The target is a RimJ/RimL family protein N-acetyltransferase from Actinomycetes.

Target sequence: MTDQPPDQPTGQPISQPISQPISQPAGPAGVPTERLVLVLWDAATVAAIRSGERRPDWHPDFPREDDLGAAALWHEGDPWGPRSIVSRKQQLVIGSIGFFGPPEPAADGVAEAEVGYGLVAAAHGYGLATEALTALLGRADAAGVRVRASIAPDNAASLRVAAKTGFTVLRGTTEDGELVLVRPLR

Starting minibinder sequence: MDVDKMSNEEILEFVRENRDDFAGFMRSYVDAVAEQGGEVELDPDKNLDNLMDIIREAVKEFVKERQ

Predicted structure:
Amino acid sequence: MTDQPPDQPTGQPISQPISQPISQPAGPAGVPTERLVLVLWDAATVAAIRSGERRPDWHPDFPREDDLGAAALWHEGDPWGPRSIVSRKQQLVIGSIGFFGPPEPAADGVAEAEVGYGLVAAAHGYGLATEALTALLGRADAAGVRVRASIAPDNAASLRVAAKTGFTVLRGTTEDGELVLVRPLR
Amino acid sequence: MDVDKMSNEEILEFVRENRDDFAGFMRSYVDAVAEQGGEVELDPDKNLDNLMDIIREAVKEFVKERQ
């Protein structure tokens, strides 16, 4: 029997490679903030999002189209992957946040990951995306990971969040005209 | 159309209404700016204003080329 994570009552082996050249130990499955908990997606959550089978703890407007995109790219066993943004007060999933994949070396050799984030429209304007992103950026900092975001130029809410959280370098654009903003390492 | 007199909200609505045509232009515009000085450093205290200025100037050039 191969080694398995503690508290996992299955006989299935862990599929992570022995060597992770730029990956650091994952953060906990639930990352608490003042008003939120960021809960790493599991297979059951992704299956529900992909199938359209609603859960009672989802805000009516969750999942958003971008959340469906995140679910389509989800990989089991990725501790950097997407997380539900759970409002403590409402006990509802109000969006998602996470990285599109584990950190990889950039052209200059620095470990770098791309973050995505978003909230249902009703949750905008309360600083919640900033609060969620600040928590994950702290974990990226602890792991020595530089973070980038690709944000459409007409997405004022996401641009404002990036501005507030230190994405001070405009590196370029994507093929689709999104701005590639970089938060320098600390 | 006088882009200098448009509000930031009007600029964003213009981009939204012209998204497909503007996306390719924005890519070329930012690539040209980056090649002249490398990556663009934004003032940490004015980061959003700097981004809106870049977007506004790109809209200005986009409109100018269509006249």

Every structure and binding outcome described here comes from computational prediction, not from measurement.

The first mutant, L48K, is predicted to diminish binding. In the binder's second helix, L48 lies against L159 and R160 of a target helix, whereas the lysine keeps no stable contact. Binder V15 and E39 also lose their packing against target D154 and R171, respectively. A plausible cause is that the new positive charge is unwelcome so near the target's R160. The starting design remains the parent sequence, the best design so far and the basis for the next mutant.

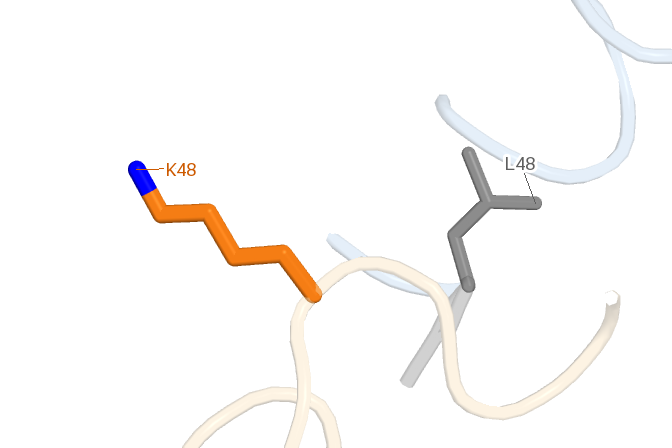
L48K, with the old binder overlaid on the new pose, the old side chain in gray and the new in orange; target residues, blue in these close-ups, are too distant to appear here. Here and below, any dashes link polar atoms that lie close in one sampled model; a bond that most other predictions lack is treated as absent in the text.

A34I is predicted to boost binding greatly. The alanine, in the binder's first helix, only grazes target R171, while isoleucine packs against it. An arginine has a nonpolar stretch below its charged tip, and a larger aliphatic residue probably fills space here that alanine leaves empty. Binder M26 also gains contact with target P153, although binder R16 loses its salt bridge to target D154 and binder N47 its hydrogen bond to the target's F167 backbone. A34I enters the parent sequence.

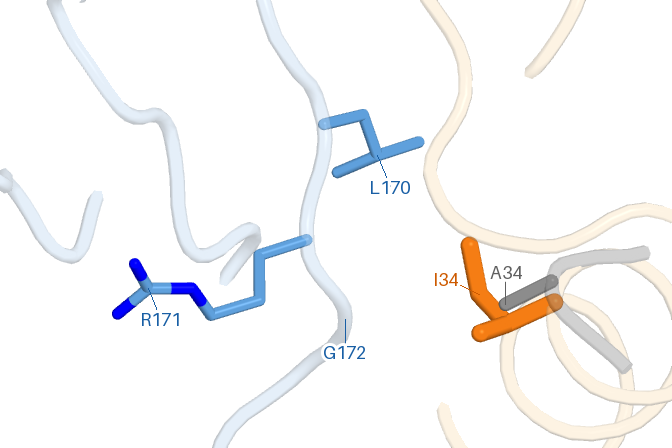
A34I beside target L170, R171 and G172.

The double mutant D21N/D49N is computed to be unfavorable. These positions, one in each binder helix, have no lasting contact with the target as either aspartate or asparagine. Binder N47 loses a hydrogen bond to the backbone of target A163, but the contacts offer no clear explanation. Removing negative charge might affect the binder's own helices or its longer-range attraction to the target. Neither substitution is kept.

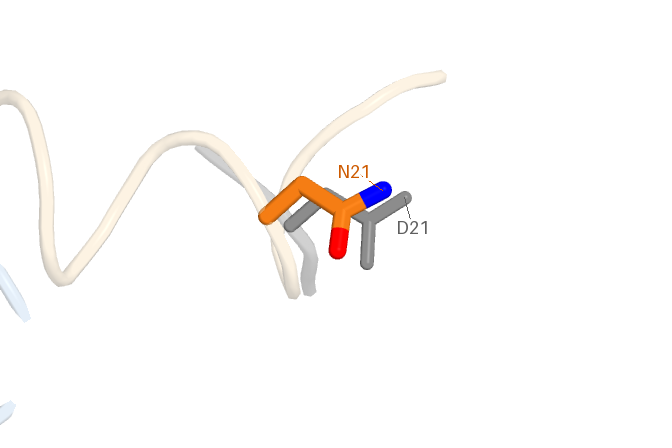
D21N, with no target residue near enough to be drawn.

L12R/V15K is predicted to diminish binding sharply. In the parent sequence, these first-helix residues make nonpolar contacts, L12 with target A156 and V15 with target P153 and D154. The arginine only brushes D154 and A156, while the lysine retains the valine's contacts and adds a hydrogen bond to the P153 backbone. Neither forms a salt bridge with D154, and binder R19 loses the one it had. The patch seems to prefer nonpolar side chains despite the nearby acid, though the cost cannot be divided between the substitutions. The parent sequence stands.

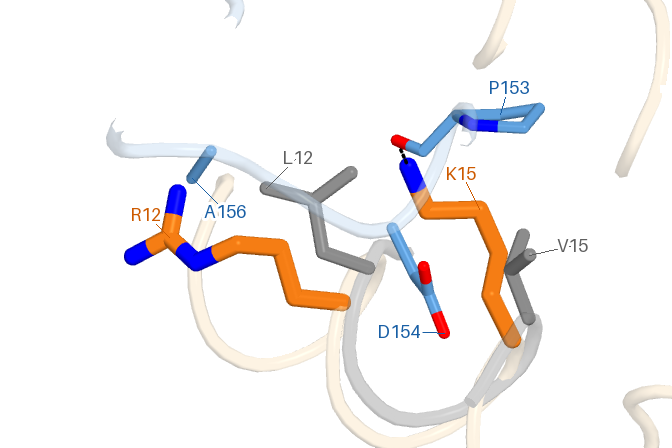
L12R/V15K with target P153, D154 and A156.

With R16K, predicted binding is essentially unchanged. R16, in the binder's first helix, rests against target D154 and donates a hydrogen bond to its backbone. Lysine keeps the packing and the positive charge but drops that bond, which suggests that the bond contributes little. The parent sequence keeps its arginine.

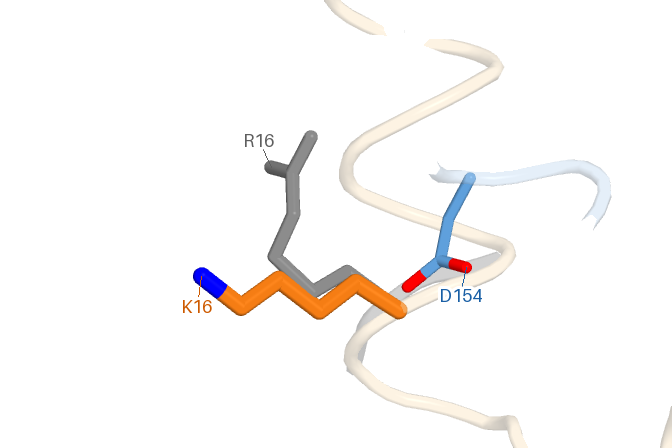
R16K next to target D154.

M26F/R27H is computed to be favorable. Both positions lie in the binder's first helix. Methionine contacts target P153 and L179, and the broader phenylalanine ring extends this to T173 and G177. R27 simply lies against target E175, whereas histidine packs against T174 and E175 and forms hydrogen bonds with T173 and the backbone of T173 and T174.

A compact polar ring may suit this turn from strand into loop better than a long, flexible arginine, but the substitutions arrive together, so neither can take the credit alone. The predicted gain comes despite some lost packing, of binder V30 against target L170 and binder L48 against target R160. Both substitutions are carried forward.

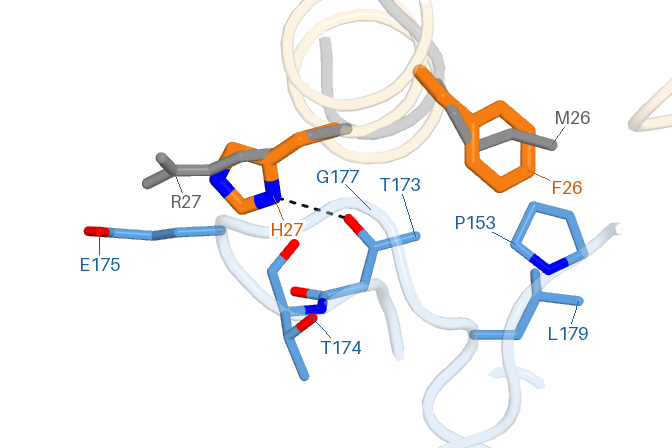
M26F/R27H among target P153, T173, T174, E175, G177 and L179.

N47A is predicted to boost binding. The asparagine, in the binder's second helix, touches target A163 and makes a hydrogen bond to the backbone of target F167. Alanine keeps only the A163 contact, and the neighboring binder L48 regains its packing against target R160. A polar group must shed water to enter an interface, so its hydrogen bond need not be a net gain. Alanine avoids that cost and is also a good helix former, either of which could explain the result. N47A joins the parent sequence.

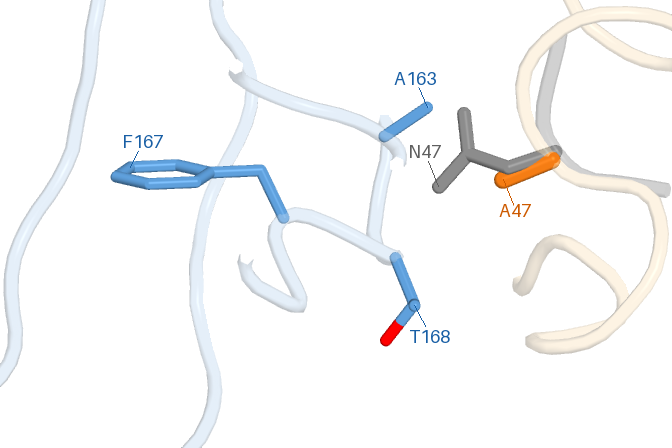
N47A near target A163, F167 and T168.

E41I is computed to be neutral. In the loop between the binder's helices, E41 makes only glancing contact with target T168, while isoleucine settles against target V169. Meanwhile, binder R16 loses a salt bridge to target D154. The added nonpolar contact may be too small to matter, or may be offset by that loss, and the substitution is not adopted.

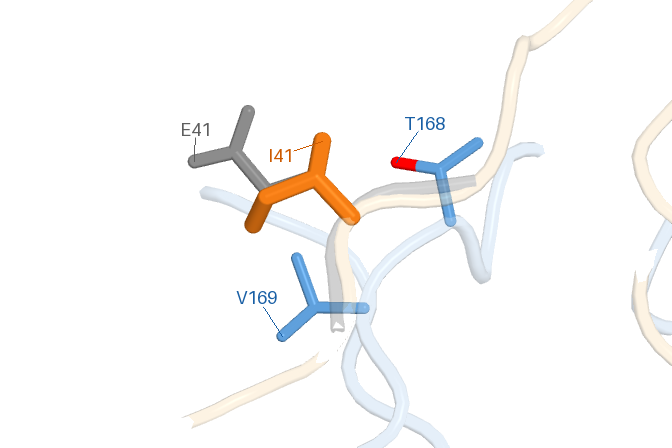
E41I alongside target T168 and V169.

Predicted binding also holds steady with E39Q. This binder loop glutamate packs against V169 and R171 of a target strand and forms a salt bridge with R171. Glutamine, similar in shape but uncharged, retains only the V169 contact. The ion pair appears dispensable, as is often true where water competes for the charges. E39 stays in the parent sequence.

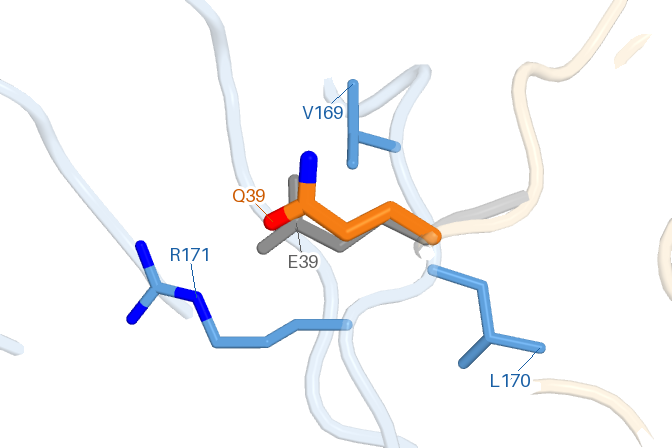
E39Q with target V169, L170 and R171.

The mutant A23E makes no appreciable difference to predicted binding. From the binder's first helix, alanine just reaches the target's E175, D176 and G177. Glutamate packs against D176, but in doing so brings two negative charges together. The extra contact and the repulsion may cancel, or both may be weak beside a loop that can move. The alanine is retained.

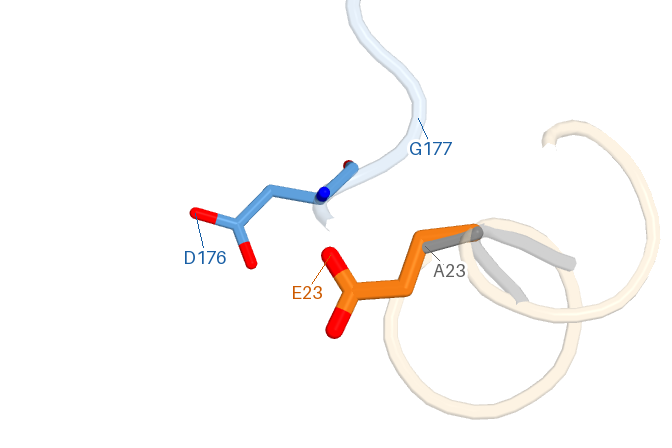
A23E facing target D176 and G177.

F26L is computed to be neither favorable nor unfavorable. The binder's phenylalanine spans target P153, T173, G177 and L179, of which leucine holds only P153. Other binder residues gain packing, V15 against target P153, I54 against L170 and I55 against L179, which may make up the difference. An aromatic ring is therefore not required here in the models. This hints that H27 mattered in the earlier double mutant, without isolating its effect. The parent sequence keeps F26.

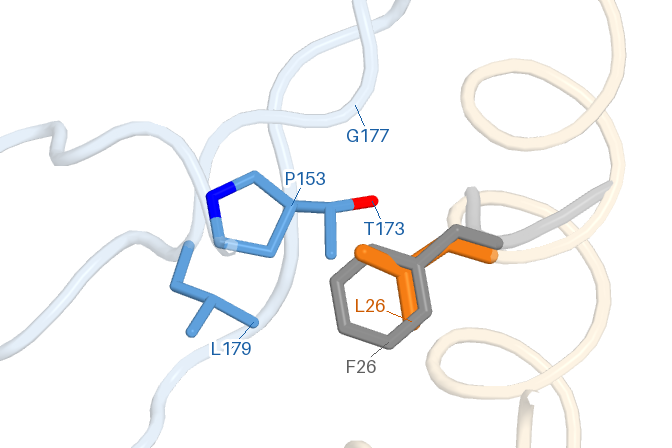
F26L with target P153, T173, G177 and L179.

L48W leaves predicted binding about where it was. Tryptophan preserves the leucine's contacts with target L159 and R160 and reaches A156 as well, while binder V15 picks up target P153. There is evidently room for a large ring against this target helix, but covering more surface brings no computed reward. The substitution is set aside.

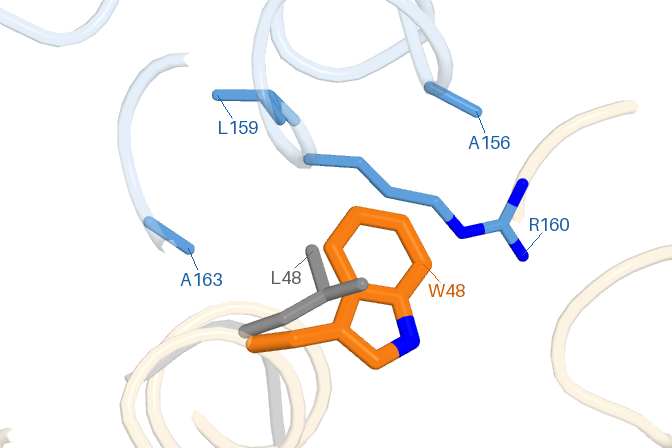
L48W against target A156, L159, R160 and A163.

For I55R, the computed effect is strongly unfavorable. I55, in the binder's second helix, packs against target P153. Arginine still does so and even adds a hydrogen bond to the P153 backbone, but the binder's first helix loses contacts: L12 with target A156, V15 with D154, and R16 with the D154 backbone. A long, charged side chain in this largely nonpolar spot probably disturbs the way both helices sit on the target. The isoleucine stays.

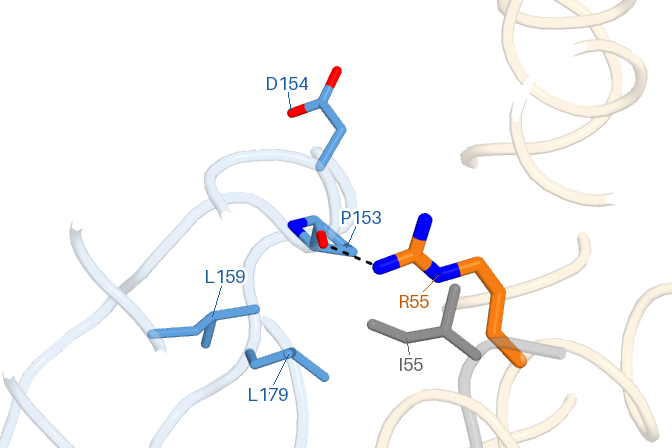
I55R near target P153, D154, L159 and L179.

L48D is predicted to have little effect on binding. Aspartate gives up the leucine's packing against target L159 and R160 and touches A163 instead, with no salt bridge to R160. Since both tryptophan and aspartate are tolerated, binder position 48 does not seem to demand a particular size or even a nonpolar residue. That fits the idea that lysine's positive charge was the problem, although lysine was tried in an earlier parent sequence. L48 is retained.

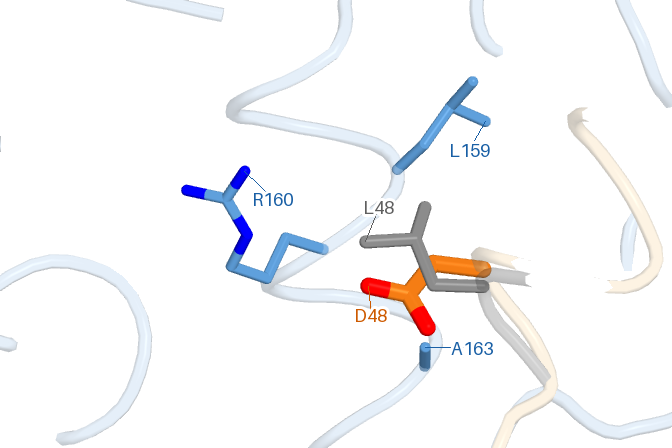
L48D beside target L159, R160 and A163.

R19H is computed to be roughly neutral. The arginine, in the binder's first helix, forms a salt bridge with target D154. Histidine is shorter and mostly uncharged, and it makes only a faint contact with target D176. As with E39Q, an ion pair disappears at no clear predicted cost, so the loss of this same bridge is unlikely to account by itself for the L12R/V15K result. The parent sequence is unchanged.

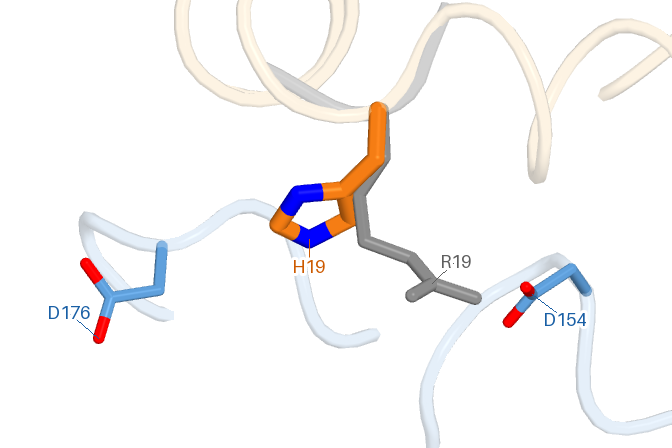
R19H with target D154 and D176.

Predicted binding hardly moves with I34L. The binder's isoleucine packs against target R171, whereas leucine only skims L170, R171 and G172, and binder P44 loses contact with target T168. Because both isomers serve about equally, the advantage over alanine probably comes from aliphatic bulk at this position more than from an exact fit to R171. I34 is kept.

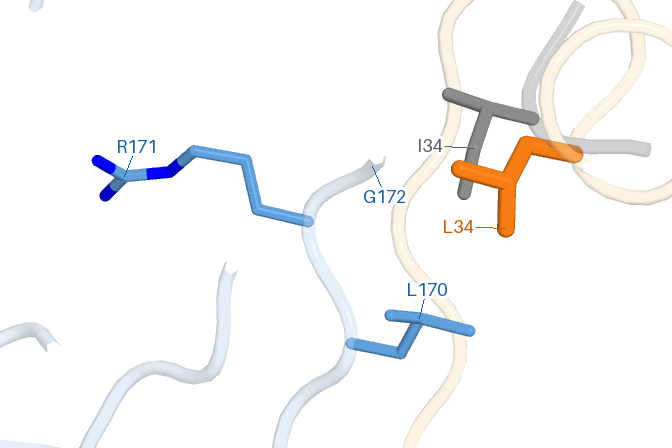
I34L next to target L170, R171 and G172.

The loop mutant L42H/P44Q is predicted neither to boost nor to diminish binding. Histidine loses the leucine's packing against target T168 but preserves the hydrogen bond between their backbones, which needs no particular side chain. Glutamine keeps the proline's T168 contact, adds target G166, and forms hydrogen bonds to the backbone of target A163 and K164. Elsewhere, binder E41 gains target V169 and binder A47 loses A163. Gains and losses may balance, and the pair is not carried forward.

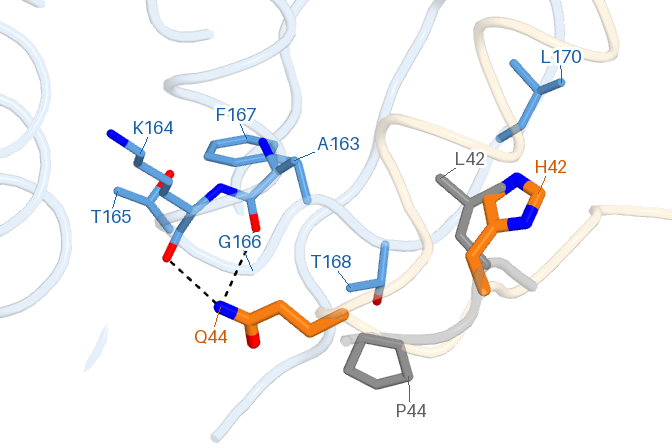
L42H/P44Q along the target segment from A163 to T168, together with L170.

F22Y/L42I is predicted to diminish binding substantially. F22, in the binder's first helix, lightly touches target P153, and tyrosine makes no persistent contact. In the loop, isoleucine keeps both the packing and the backbone hydrogen bond with target T168. Binder L12 loses target A156, while binder A23 gains D176 and H27 gains a hydrogen bond to the T173 backbone. These modest shifts do not explain so large a change. The added hydroxyl or the altered branching might strain the binder's own packing, but neither substitution is tested alone, and both are discarded.

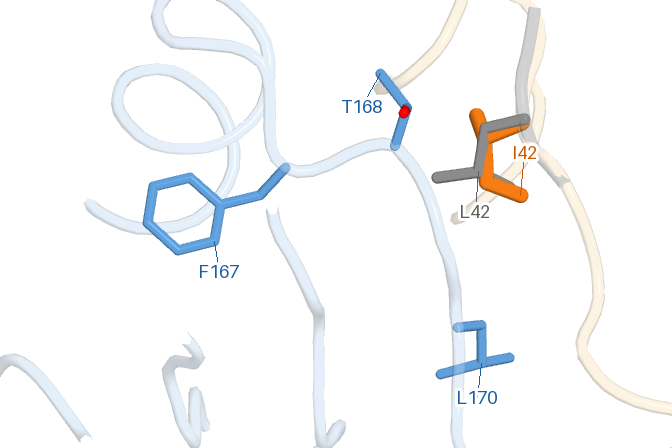
L42I near target F167, T168 and L170.

The best design overall is thus the parent sequence carrying M26F/R27H/A34I/N47A. It is predicted to bind far better than the starting design, and its interface is modelled with confidence.

Final sequence: MDVDKMSNEEILEFVRENRDDFAGFFHSYVDAVIEQGGEVELDPDKALDNLMDIIREAVKEFVKERQ

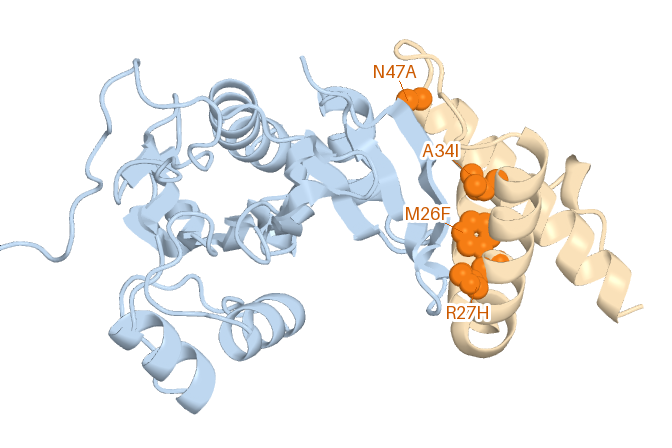
The final complex, with the target in pale blue, the binder in pale orange and the side chains that differ from the start as orange spheres.

For this target, the predictions favor nonpolar binder side chains around its P153, D154 and A156, supplied by L12, V15 and I55, with phenylalanine or leucine at binder position 26. Along the target's strand, they favor a bulky aliphatic residue at binder position 34, near R171, and support H27 against T173 to E175, though its benefit is seen only together with M26F. Opposite target A163, alanine is preferred to asparagine at binder position 47. The final model also pairs the backbones of binder V40 and L42 with target L170 and T168, and packs binder V30 against G172 and T173 and binder L51 against L181, although the need for these contacts is untested.

The predictions are tolerant of the individual substitutions tried at binder positions 16, 19, 23, 39 and 41, and an added hydrogen bond or salt bridge should not be assumed to help. They argue against positive charge at binder position 48, at 55, or at 12 and 15 together. They also disfavor the pairs D21N/D49N and F22Y/L42I, a reminder that predicted binding can suffer even when the substituted residues' own contacts with the target scarcely change.